An antibody Fv against the UPF0102 protein Amico_1525

The starting design is an antibody Fv whose VH and VL loops sit across strands, helices and connecting loops of UPF0102 protein Amico_1525, from Aminobacterium. Structures and binding changes alike are computer predictions, with nothing measured at the bench.

Target sequence: MDHVALGRWGEETASAFLQKKGWRIIERNVSFPRGELDIVAMDKKELVIVEVRTRSVGRIMPPEESVGPVKIRRLIRTGFLYIDQVQWSGIWRIDLVGITCHNNMSSYTVKHYSDITNGMMLS

Starting design: VH: QVQLVQSGAEVKKPGSSVKVSCKASGYTDTRYAFHWVRQAPGQGLEWIGWIITESGSTEYNEKFKGKATITADESTNTAYMELSSLRSEDTAVYYCARELDSFSLGYWGQGTLVTVSS VL: DIQMTQSPSTLSASVGDRVTITCRSSQSVLFIKGNNQLEWYQQKPGKAPKLLIYKASTLQSGVPARFSGSGSGTEFTLTISSLQPDDFATYYCFQNNFTTNTFGQGTKVEVK

Structure prediction before any mutation:
């Protein structure tokens, strides 16, 4: 499976995972000139932007460790643009979902990390 | 086609409770919510809350927190609403509704009249 | 929470009239995928509400073309281009932000 197919599968898997938690998915793959948001969902009364990272099983870094400070800052900026665009005035945050895919994609692990920007706006 | 059938009219005394049911027949996607809506005599529609049958997740209008409790049984595709500590002001027709793929309320039950009188 | 206020509360009209109902929200309604999350419902006495319009301007299947919706942000309009006998009813706007939702108080369209 190529990287595009793996990424698409990962986002579908993350969406299903969040829906089972009772979240409502509002948008996916929201594009801006200088960034992209993978999943936008509602968790109770909070709007949550969810970054999805998917990796095949290997001896290489887990998917969640591939999100560094530069990517986090870009997510924050893109998140602010999104919040303004959708006219949301409530509480919002950025979460990470890391997916490790095993041999045939029927075997995978999901890890969910809440509020990866340490309360947002720490810049 | 989805049809929503609600339980029958109820007459209750102040201080008691009532549980209204709403059964969906036909194909439904459990990821979409049931909603409850109230209409007092001669008044407008008030949104009470929703439940997603698959997860059991709920949200409520703040006005009805503590008054209404929404539950569901996924296996029978049935939503329930229990109203507690009934007062005469709770006299109303209670509708259930079911979301379409657009998340708008496309399917509606026939309504259940709950009358609270001494 | 978002409050929804309709005007007028009651509207007297004759068959053939152009009817306009306004809905104002206390905050901008949710705007996603280029669409305001605002709906319109019709209700006749003793009947359940019926969905007319969703996403502010999209007609639900089976709704006559004389119905239309418009607006954005905090102000929305339902228009009936040529009122028919079947259109005497009460109309409600409804904001939907996928968490908590709000009906307007309703507008009764009655025979002049």

Numbering is sequential along each chain, rather than by an antibody scheme. Binder residues are marked VH or VL, and unmarked residues belong to the target. The parent is the best design so far.

VH Trp50, VH Ile52 and VH Phe103 gather around Arg24, which forms a salt bridge with VH Glu99. CDR-H2 also reaches Gly22, Lys44 and Lys45. CDR-L1 lies along Val86 and Gln87 and extends to Ile26 and Glu27, while CDR-L3 meets Ile26, Met42, Lys44 and Lys45.

Would VL Phe31Gly/Phe98Tyr be considered an affinity-maturing change? No, it sharply erodes predicted affinity. In the parent, VL Phe31 rests against Val86 and Gln87 and shares a backbone hydrogen bond with Val86, while VL Phe98 contacts Ile26. The design has no reliable pose. Glycine removes a ring and loosens the backbone, and tyrosine brings a hydroxyl to a nonpolar contact, so either could be responsible.

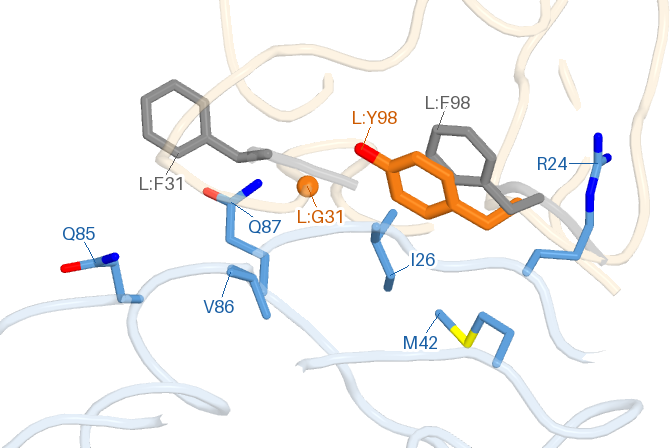
VL Phe31Gly/Phe98Tyr laid onto the parent's pose near Ile26, Val86 and Gln87, with old side chains gray, new ones orange and target residues blue. The close-ups each come from a single predicted structure, whose polar contacts are dashed; the text follows the consensus of the predictions, so the two can differ.

Is VL Asn97Gln/Phe98Tyr deleterious to binding of the target? Yes, it is predicted to be severely deleterious. VL Asn97 only grazes Met42 and Trp88 in the parent, and again the design cannot be placed with confidence. The shared tyrosine casts suspicion on a hydroxyl near Ile26, but it is never tested alone.

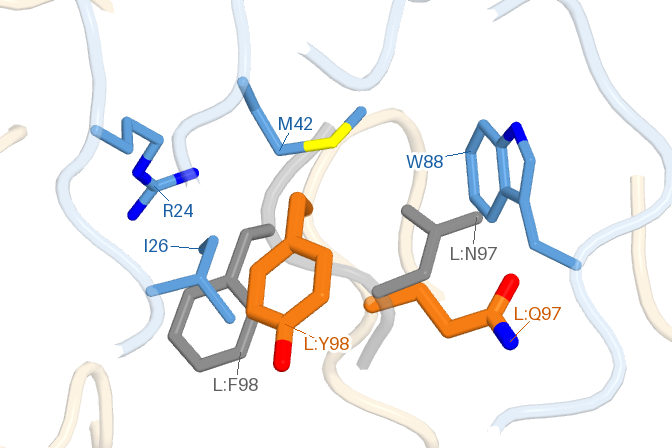
VL Asn97Gln/Phe98Tyr with Arg24, Ile26, Met42 and Trp88.

Does binding get worse or better with VH Ser104Ala and VL Lys33Asp? Much worse, by prediction. VH Ser104 has no steady target contact, whereas VL Lys33 lies against Glu27. No dependable pose emerges. Putting aspartate beside a glutamate suggests charge repulsion, though the alanine could also matter.

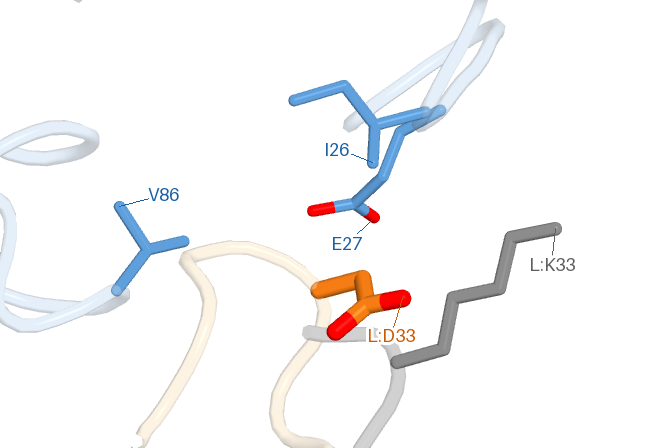
VL Lys33Asp laid onto the parent's pose near Ile26, Glu27 and Val86.

Would VL Ser28His mature affinity? No, predicted affinity stays about flat. Histidine keeps the serine's contact with Gln87 and adds a hydrogen bond to it, but VL Val29 loses its backbone hydrogen bond to the same residue. The gain and loss may cancel, and the starting design remains the parent.

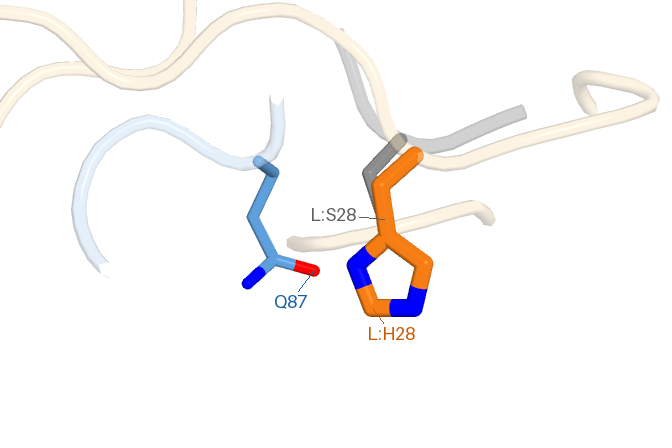
VL Ser28His beside Gln87.

Is VL Thr99Pro deleterious to binding? Yes, it is deleterious in the model. This CDR-L3 threonine touches Met42, Lys44 and Lys45, of which proline keeps only Lys44. The pose shifts: VH gains contacts with Gln19 and Ile25, but VH Ile52 leaves Arg24, VH Ser57 leaves Gly22, and VH Thr58 loses its backbone hydrogen bond to Lys44. Proline's rigid ring probably reshapes the loop enough to disturb both chains.

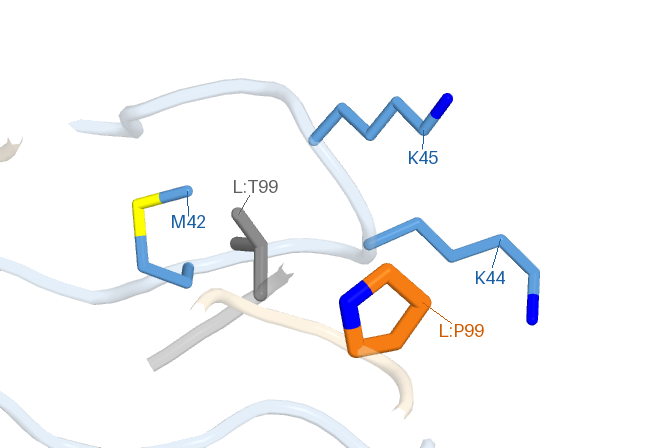
VL Thr99Pro with Met42, Lys44 and Lys45.

Does the target bind worse or better to the VH Thr58Ser/Glu59Asp variant? Better, the prediction says. In CDR-H2, serine preserves the backbone hydrogen bond to Lys44, and aspartate adds a salt bridge with Lys45 where glutamate merely leaned against it. VL Leu30 gains Trp88, VL Phe98 gains Met42, and VL Thr99 forms a backbone hydrogen bond to Lys45.

Meanwhile, Lys45 parts from both its salt-bridge partner VH Glu62 and the like-charged VH Lys65, and VL Val29 loses its bond to Gln87. The shorter acid may hold Lys45 more favorably, although neither substitution is isolated. Both are carried forward in the new parent.

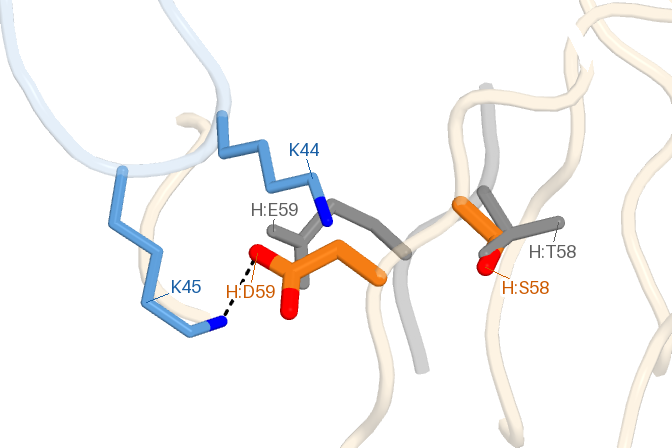
VH Thr58Ser/Glu59Asp with Lys44 and Lys45.

Would VH Ser55Arg count as affinity maturation? No, computed affinity falls steeply. The small CDR-H2 serine just brushes Lys20, Lys21 and Gly22, and arginine leaves the complex without a reliable pose. Its bulk may be hard to fit here, and the nearby lysines offer no welcome to a positive charge.

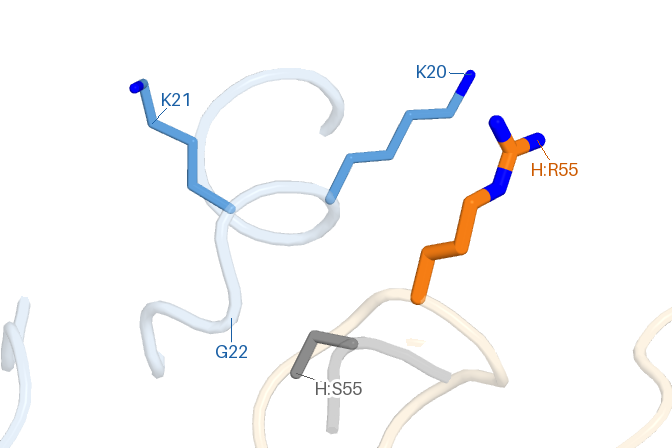
VH Ser55Arg beside Lys20, Lys21 and Gly22.

Is combining VH Ser57Arg with VL Val29Ala deleterious? No, it is predicted to be roughly neutral. Arginine turns faint contacts with Gly22 and Lys44 into firm ones and forms a salt bridge with Asp43. The alanine, like the valine, hardly engages the target. However, VH Ser58 loses its bond to Lys44 and VL Leu30 leaves Val86, perhaps offsetting the gains. The parent stays.

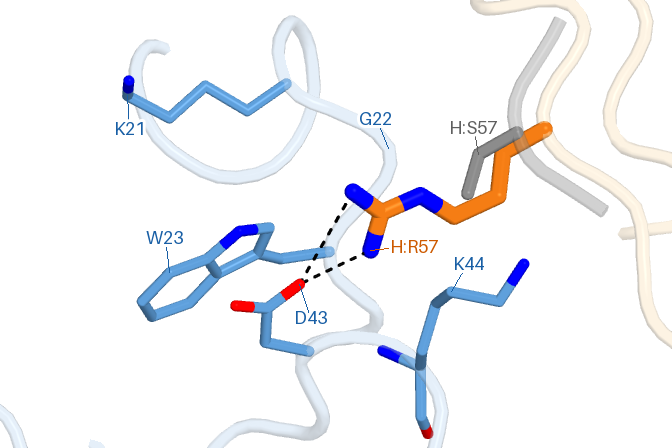
VH Ser57Arg with Gly22, Asp43 and Lys44.

Does binding worsen or improve with VL Ser28Thr/Asn36Leu? It is expected to worsen greatly. Threonine still meets Gln87, leucine gives up the asparagine's marginal contact with it, and VL Leu30 slips off Val86. These modest changes do not explain so large a drop.

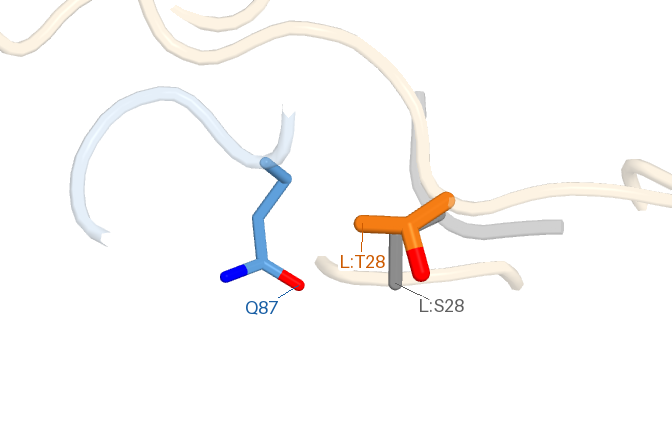
VL Ser28Thr beside Gln87.

Would VH Ser55Gln be an affinity-maturing change? No, it heavily erodes modelled affinity. The serine's light contact with Lys20, Lys21 and Gly22 again gives way to an uncertain pose. Since glutamine is uncharged, repulsion cannot account for both results at this position. Limited room, or a loop shape that depends on serine, fits better.

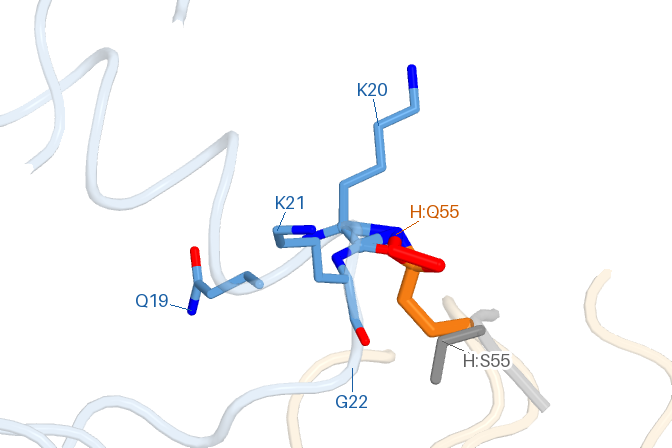
VH Ser55Gln with Gln19, Lys20, Lys21 and Gly22.

Is VH Glu54Leu deleterious to binding? No, it is predicted to be advantageous. This CDR-H2 glutamate makes no lasting contact, while leucine settles against Gln19 on a target helix. Glutamine has a polar tip but a hydrocarbon stem, which plausibly offers leucine a surface to cover. The substitution joins the parent.

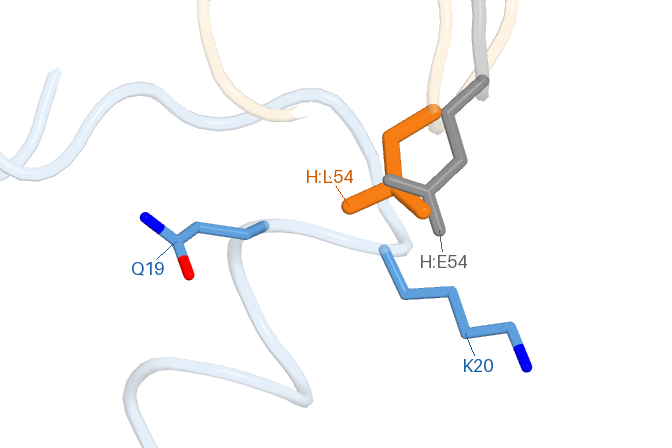
VH Glu54Leu beside Gln19 and Lys20.

Is binding worse or better with VH Leu54Val and VL Phe31Leu? Worse, according to the model. The shorter valine scarcely reaches Gln19. VL Leu31 retains the phenylalanine's backbone bond and packing with Val86 and also touches Gln87. The weakened Gln19 contact is the more visible explanation, but losing the aromatic ring may contribute.

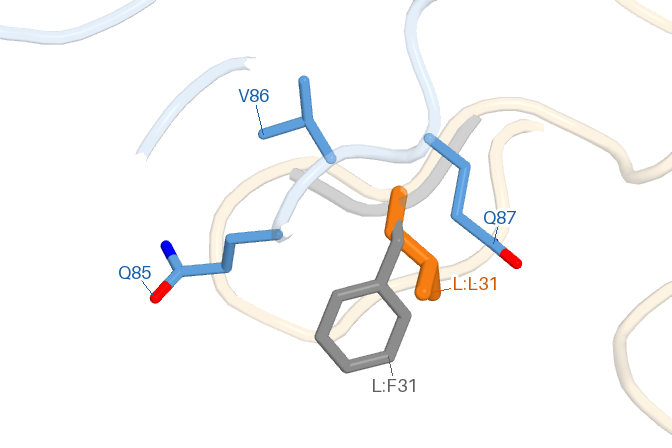
VL Phe31Leu with Gln85, Val86 and Gln87.

Would VL Leu30Val/Ile32Leu mature affinity? No, it lowers predicted affinity. Both original CDR-L1 residues press on Val86. VL Val30 only skims it, and VL Leu32 keeps Ile26 and Glu27 but loses Val86. VH Phe103 picks up Ile26, apparently without compensating. Length and branching seem to matter here even when side chains stay hydrophobic.

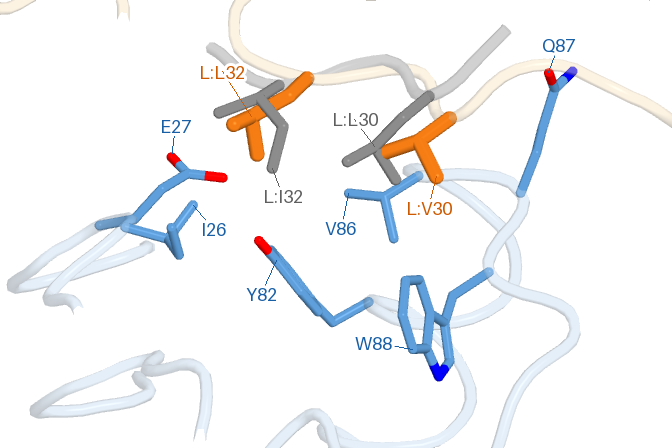
VL Leu30Val/Ile32Leu with Ile26, Glu27, Val86 and Trp88.

Is VH Leu54Thr deleterious? Yes, predicted binding suffers. Threonine, shorter and more polar than leucine, holds no steady contact with Gln19. Taken with glutamate and valine, this suggests that the position needs both reach and a nonpolar end.

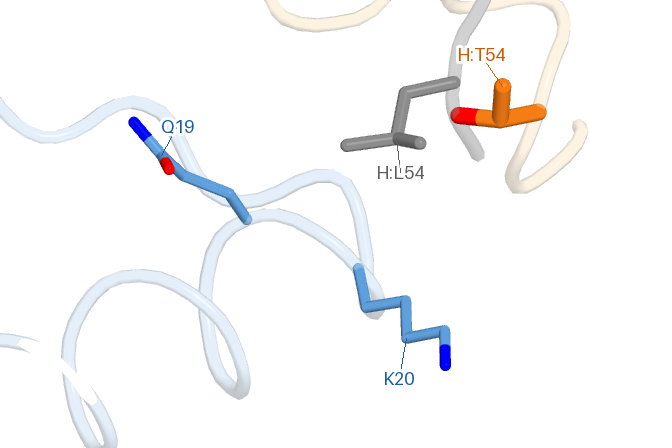
VH Leu54Thr beside Gln19 and Lys20.

The best design overall carries VH Glu54Leu/Thr58Ser/Glu59Asp, all in CDR-H2, with VL unchanged. It is predicted to bind far better than the starting design, through a confidently modelled interface.

Final design: VH: QVQLVQSGAEVKKPGSSVKVSCKASGYTDTRYAFHWVRQAPGQGLEWIGWIITLSGSSDYNEKFKGKATITADESTNTAYMELSSLRSEDTAVYYCARELDSFSLGYWGQGTLVTVSS VL: DIQMTQSPSTLSASVGDRVTITCRSSQSVLFIKGNNQLEWYQQKPGKAPKLLIYKASTLQSGVPARFSGSGSGTEFTLTISSLQPDDFATYYCFQNNFTTNTFGQGTKVEVK

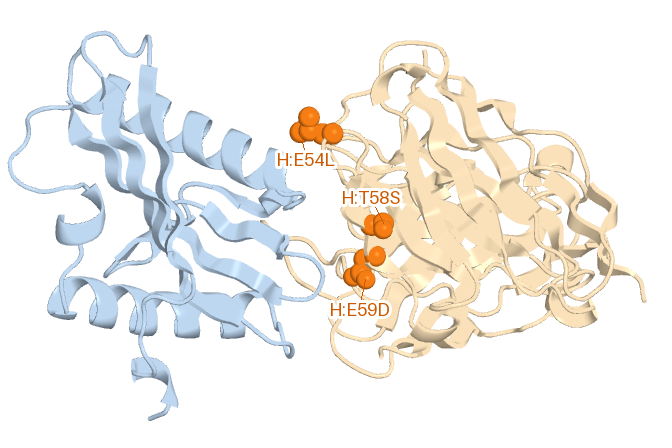
The whole final complex, with the target pale blue, the binder pale orange and side chains that differ from the start as orange spheres.

For this target, the predictions favor leucine at VH 54 against Gln19, a small serine at VH 55, and the VH Ser58/Asp59 pair, which supplies a backbone bond to Lys44 and a short acid for Lys45. Arg24 stays surrounded by VH Trp50, VH Ile52, VH Phe103 and the acidic VH Glu99, though none of these is varied. On the other chain, the predictions favor keeping hydrophobic VL Leu30, VL Phe31 and VL Ile32 around Val86, VL Phe98 on Ile26 and Met42, VL Lys33 by Glu27, and VL Thr99 by Lys45.

They argue against long side chains at VH 55, short or polar ones at VH 54, and proline at VL 99. Less certainly, since these come from paired substitutions, they discourage an acid facing Glu27, tyrosine at VL 98, and reduced packing around Val86.